# Reading the interface between a minibinder and HigA

The target is killer suppression protein HigA from Enterobacterales: MHNANENLGEKLASKLRARLSDITVADNILALPVGSPEVCFEEGEECITITLLGDKKMGFVCGNTIQPKNQDNTIDWSQVSRIRLVFIGDVK

The starting binder has 91 residues: QPLSPRRQRRLLKTRGIILEFMGGKDIPITGNVVIELVPPEPDENGEQGVHLDIIFNPSPAEIAEAIRATERDRESLRRFRARYLAELAAQ

Computed backbone of the complex, before any changes:
Amino acid sequence: MHNANENLGEKLASKLRARLSDITVADNILALPVGSPEVCFEEGEECITITLLGDKKMGFVCGNTIQPKNQDNTIDWSQVSRIRLVFIGDVK
Amino acid sequence: QPLSPRRQRRLLKTRGIILEFMGGKDIPITGNVVIELVPPEPDENGEQGVHLDIIFNPSPAEIAEAIRATERDRESLRRFRARYLAELAAQ
Repeated sequence: MHNANENLGEKLASKLRARLSDITVADNILALPVGSPEVCFEEGEECITITLLGDKKMGFVCGNTIQPKNQDNTIDWSQVSRIRLVFIGDVK
Repeated sequence: QPLSPRRQRRLLKTRGIILEFMGGKDIPITGNVVIELVPPEPDENGEQGVHLDIIFNPSPAEIAEAIRATERDRESLRRFRARYLAELAAQ
């Protein structure tokens, strides 16, 4: 059974609200107390993911005009002040 | 370059969840963050959607801009929502 269904969408929306509430007390995405922030690469774009429910995650990209970078040219997420939600769903 | 089928499904689902937020409320969060819902310019493929940006420790100027963007874009977001619901109903 490979499909999204409407019940799952409501559960995801509820978890999204909870994670947004958790974000309100964080200084950056890495400081989030829940959601297991993990760096990943989606189709060549560096992202960070936050777990919503099981395998469902929310994925963000850096929204800073000038992206803070480590020496290896990866994003320094501790210095990112703006993130943009680009997906909600399964990750590999 | 066309989006992969996986990326297309994710984008549609993300837009659906954002539209649920828009259908109930615009939510600028005060305190450490603000949430900004902004219609983007169309991408390289002509796709247009709604962005949800989170700004940590926002300046007063960033808060003011998020409010202005929400007010400025309300009609465009309403039209986008109507189009999305029509496409969903046609499936």

The site centres on a target strand running from R82 to G89. Binder strand 3 pairs with it through backbone hydrogen bonds and lays side chains against target I23, I83 and L85. Binder helix 1 runs from an acidic patch, target E42, E43 and E45, past target I88 to the target helix bearing R17 and L20.

All structures and effects described here come from computation, not from experiment. Each trial is compared with the parent sequence, the best design up to that point. Residues belong to the binder unless marked as the target's.

## Where helix 1 and strand 3 meet the target strand

Q: What does T14K+H51D do, placing a positive charge in helix 1 and a negative one in strand 3?

A: It is predicted to be neutral, so the parent sequence stays. K14 lies along target L85 to I88, moving its hydrogen bond from the backbone of target I88 to that of L85. D51 gives up most of histidine's packing on target R84. The changes may offset each other.

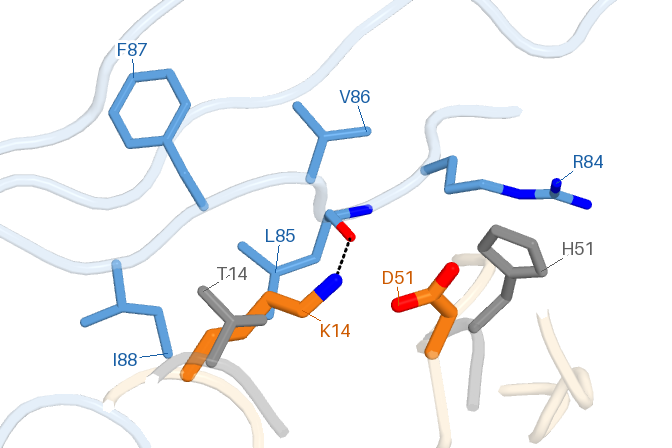
T14K+H51D beside target R84 to I88, with old side chains gray, new ones orange and target residues blue. Dashes in these pictures mark polar contacts in a single prediction; the description keeps to bonds found in a majority of the models.

Q: How does R6I+I54W, again in helix 1 and strand 3, fare?

A: The predicted effect is strongly negative, and no reliable bound arrangement emerges. R6 had a salt bridge to target E42, while I54 nestled against target I23, F60 and I83. Isoleucine cannot make that bridge, and tryptophan may be too bulky.

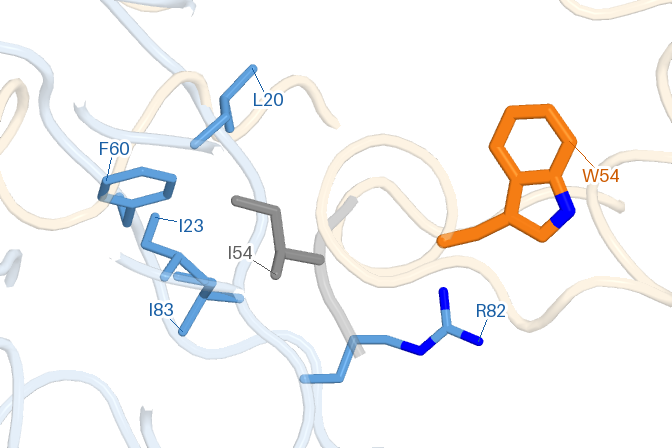
I54W overlaid on the parent pose, near target I23, F60 and I83.

## Strand 3 and the nearby loops

Q: What about I54W+F56S, both in strand 3?

A: This is predicted to weaken binding greatly, leaving the binder's placement uncertain. F56 had covered a broad surface including target I23, I29 and I83. Serine offers little to bury there, which may compound crowding at position 54.

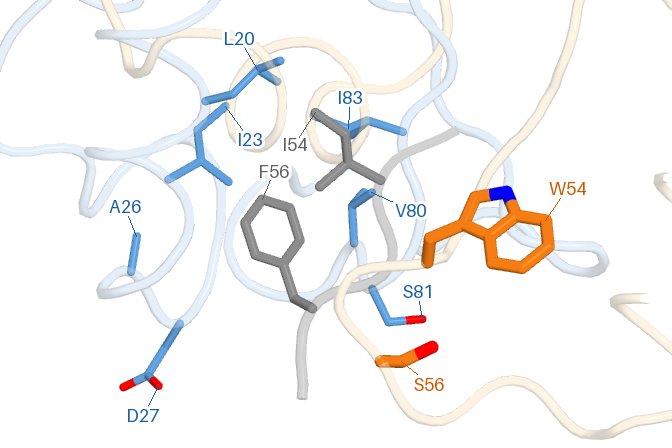
I54W+F56S on the parent pose, among target I23, A26, S81 and I83.

Q: What follows from N32T+L52N, in a loop and strand 3?

A: A large predicted loss follows, without a dependable model of the complex. N32 had hydrogen-bonded to the backbone of target V25 and A26, and L52 rested against target L85. Threonine may miss those bonds, and asparagine probably suits a greasy neighbour poorly.

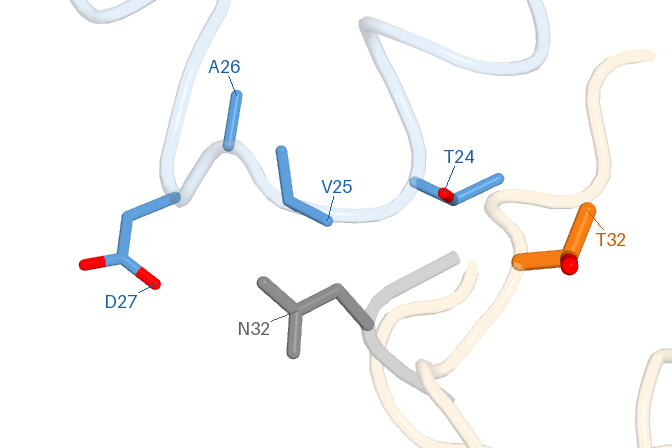
N32T superimposed on the parent pose, beside target T24 to D27.

Q: And D53Y+I54N, adjacent in strand 3?

A: The pair is predicted to impair binding severely, and the pose is unresolved. Tyrosine cannot keep D53's salt bridges to target R82 and R84, while asparagine puts a polar group where I54 met hydrophobic side chains. Either could be responsible.

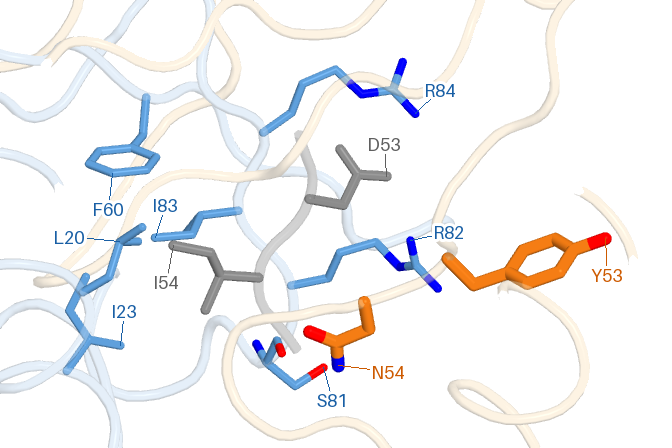
D53Y+I54N laid onto the parent pose, near target I23, F60, R82 and R84.

Q: What happens with F56I+N57K, where strand 3 ends?

A: It is predicted to be highly deleterious, with no trustworthy pose. N57 only grazed target D27, so the likelier cause is trading the well-packed F56 ring for a side chain branched close to the backbone. The starting design remains the parent sequence.

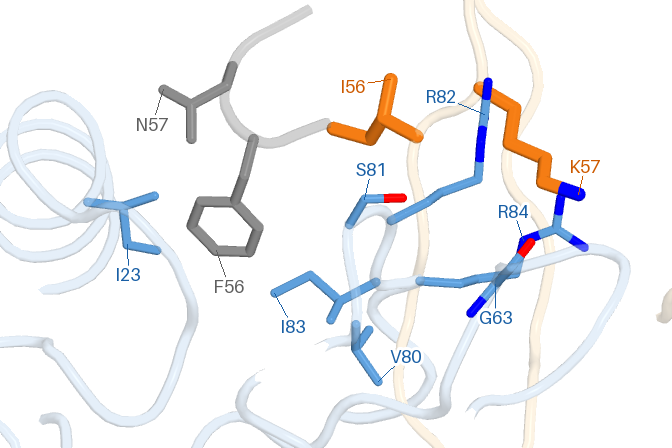
F56I+N57K on the parent pose, near target I23, S81 and I83.

## The charged edges

Q: How does R6Y+P28E, in helix 1 and strand 1, compare?

A: It brings a large predicted gain and becomes the parent sequence. Y6 replaces the salt bridge to target E42 with a hydrogen bond and packs against target E42 and E43. The binder shifts, and R7 reaches target E42 and V86. E28 has no stable target contact, nor did proline, but the credit cannot be divided between the mutations.

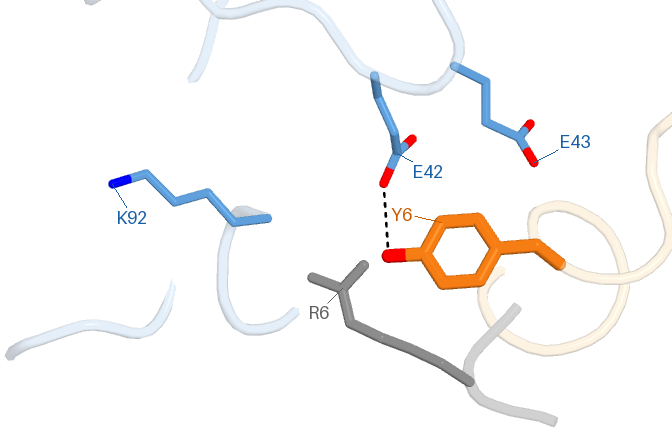
R6Y near target E42, E43 and K92, with the old binder laid onto the new pose.

Q: What of E36L+N57K, in strand 2 and the loop after strand 3?

A: No appreciable change is predicted, and neither mutation is kept. L36 loses the salt bridge to target R82, while K57 turns a hydrogen bond with target D27 into a salt bridge. That lysine is tolerated here casts further suspicion on F56I in the earlier pairing.

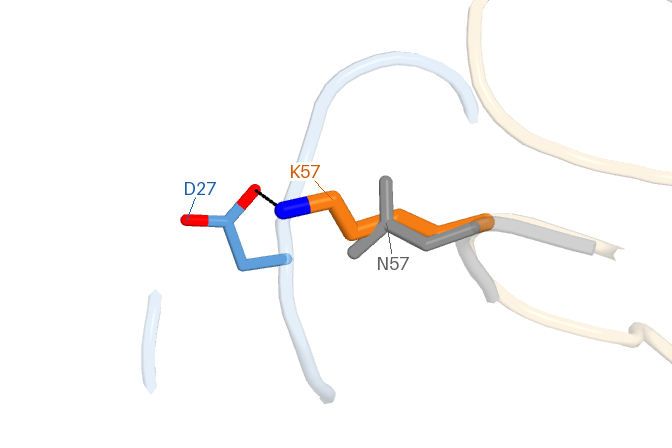
N57K beside target D27.

## Along the target strand

Q: What does L52D+L88S do, in strand 3 and helix 2?

A: It is predicted to weaken binding sharply. D52 keeps the backbone pairing with target L85 but loses leucine's packing against target L20 and L85, and the binder shifts. Position 88 makes no lasting target contact, so charge in a hydrophobic spot is a plausible cause.

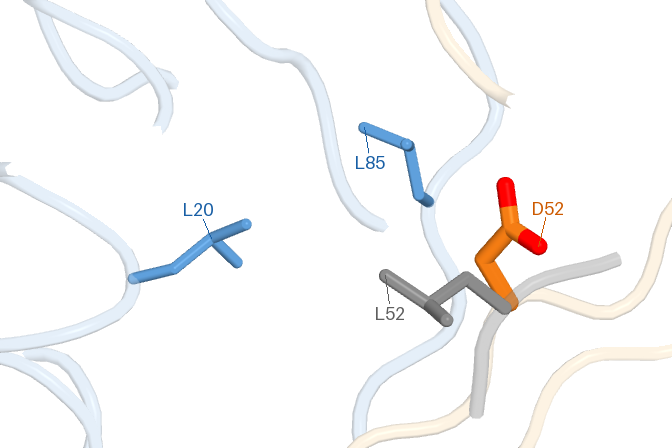
L52D with target L20 and L85.

Q: And L52R+L88G, at the same positions?

A: The predicted effect is strongly negative, with no convincing bound model. Asparagine, aspartate and arginine at position 52 all accompany large losses, suggesting a need for a nonpolar side chain. Replacing L88 could also unsettle the binder's own fold.

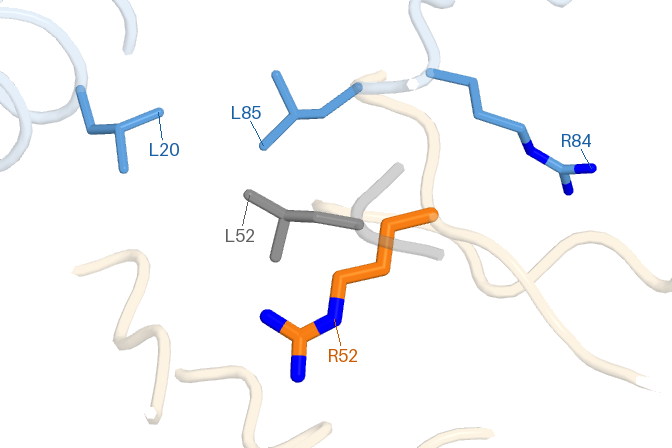
L52R overlaid on the parent pose, near target L20, R84 and L85.

Q: What comes of S4R+T14M, in the opening loop and helix 1?

A: The pair is predicted to be neutral and is set aside. R4 still hydrogen-bonds to target E43, now at its backbone. M14 extends threonine's packing from target I88 to L85 and F87, so added contact need not bring an advantage.

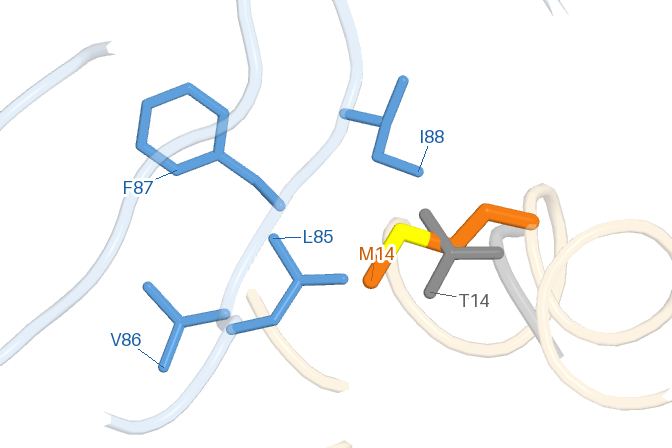
T14M against target L85 to I88.

Q: How about G16M+F56S, in helix 1 and strand 3?

A: The result is a large predicted loss. S56 retains the backbone bond to target S81 but none of the ring's packing, and the pose moves. M16 merely brushes target G9, where glycine had no steady partner. Backbone pairing alone appears insufficient.

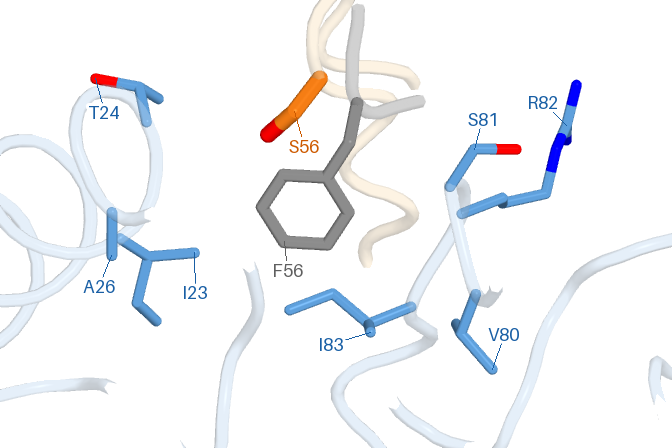
F56S near target I23, A26, S81 and I83.

Q: What is the effect of H51Q+I54W, within strand 3?

A: It is predicted to impair binding greatly. Q51 adds a hydrogen bond to target R84, and W54 reaches beyond target I23 and I83 to L20, F60 and L85. Yet the binder shifts, R7 loses target E42 and V86, and T14 loses target I88. The large ring may fit only at the expense of helix 1.

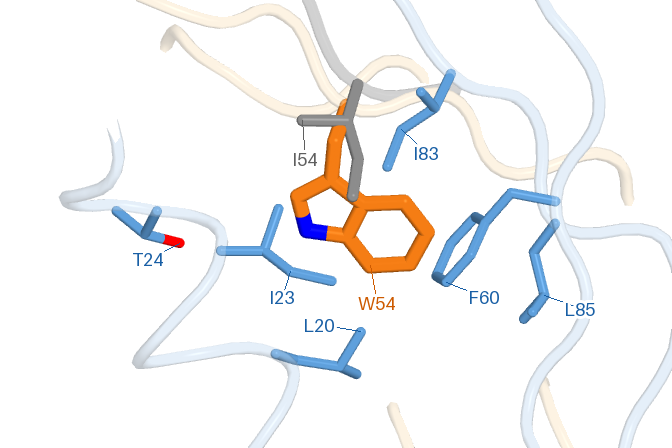
I54W among target L20, I23, F60, I83 and L85.

Q: Where does Y6R+H51T, in helix 1 and strand 3, lead?

A: It is predicted to improve binding and becomes the parent sequence. R6 regains its salt bridge to target E42 and bonds to the backbone of target K92. T51 packs against target R84 as histidine did, adding a hydrogen bond to the backbone of target L85. Either mutation may help, and tyrosine is evidently not needed to preserve the earlier gain.

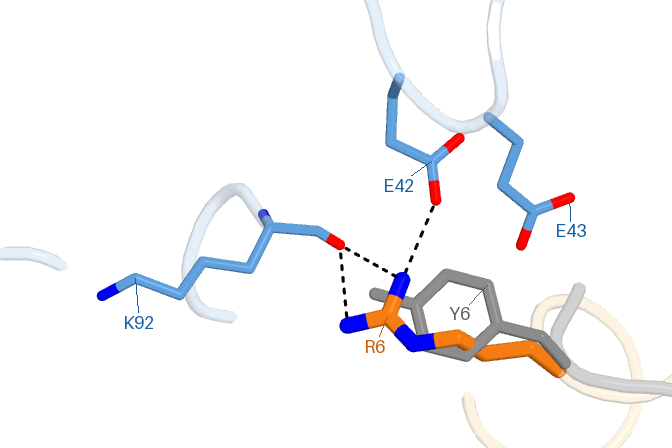
Y6R beside target E42, E43 and K92.

## The facing helices

Q: What does I17A+I18Y do within helix 1?

A: Its predicted effect is negligible, so the parent sequence stands. A17 keeps target L16 but loses L12 and A13, and Y18 only skims target L85 and I88, where isoleucine packed. L52 regains target L20, but the contacts do not fully explain this tolerance.

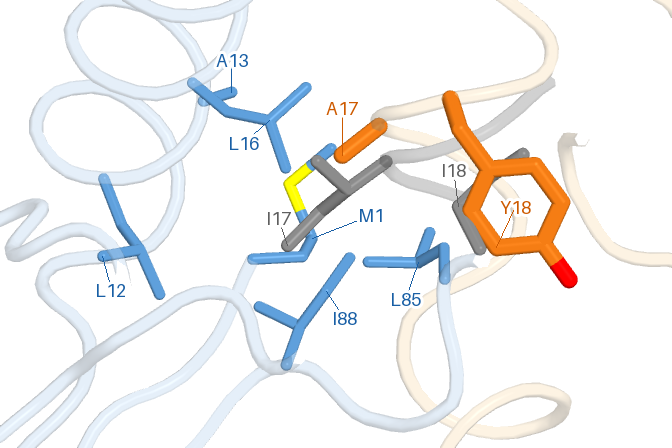
I17A+I18Y near target L12, A13, L16, L85 and I88.

Q: And F21A+F80I, in helices 1 and 2?

A: This is predicted to be beneficial, and both mutations enter the parent sequence. F21 lay against target R17 and L20; A21 meets target L16 and R17, with a backbone hydrogen bond to the latter. E28 now forms a salt bridge with target R17 and I35 reaches target L20, although K25 brings a like charge near that arginine. Removing the ring may allow a closer fit. Position 80 has no steady target contact but could act through the fold.

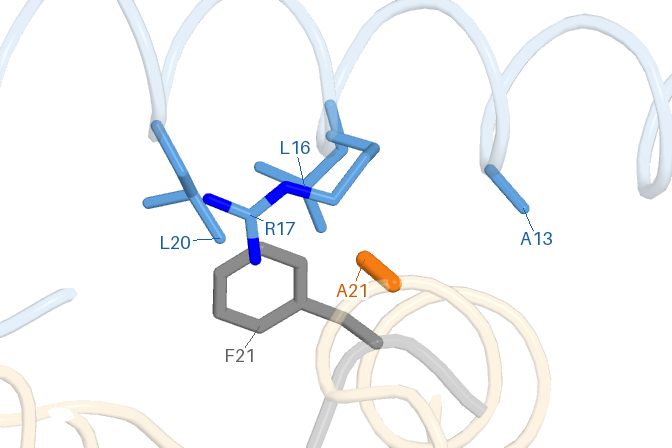
F21A facing target A13, L16, R17 and L20.

## The two faces of strand 3

Q: How does D53Y+F56L fare?

A: It is predicted to be neutral and is not carried forward. Y53 exchanges the salt bridge to target R84 for packing against target R82 and R84 and a hydrogen bond to R82. L56 holds only target S81. Tyrosine may compensate for the lost packing, or leucine may suit this spot better than isoleucine or serine.

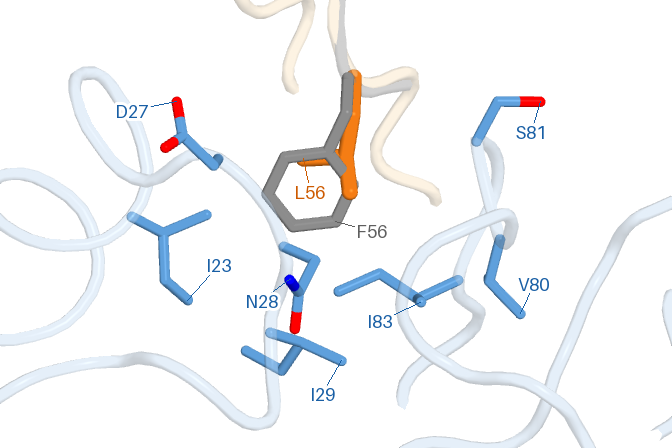
F56L near target I23, D27, I29, S81 and I83.

## The whole interface

The best design carries F21A+P28E+H51T+F80I and is predicted to bind far better than the start, with a confidently modelled interface: QPLSPRRQRRLLKTRGIILEAMGGKDIEITGNVVIELVPPEPDENGEQGVTLDIIFNPSPAEIAEAIRATERDRESLRRIRARYLAELAAQ

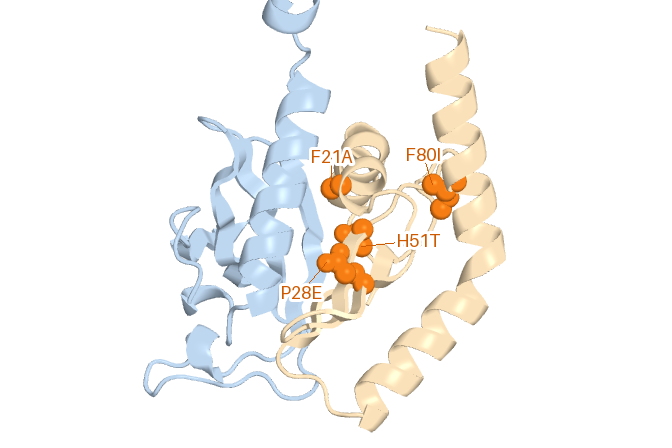
The final complex, with the target pale blue, the binder pale orange and side chains that differ from the start as orange spheres.

Because mutations come in pairs, preferences at single positions are inferences. The predictions favor a strand paired with target S81, I83 and L85, carrying leucine at 52, isoleucine at 54 and phenylalanine at 56, where leucine is tolerated alongside Y53. On the strand's other face, T51 and D53 suit target R84.

Around that core, they favor arginines at 6 and 7 facing the acidic patch, and a small residue at 21 with glutamate at 28 near target R17. Positions 14, 17 and 18 appear more forgiving. The choices to avoid are polar or charged residues at 52, tryptophan or asparagine at 54, and serine or isoleucine at 56.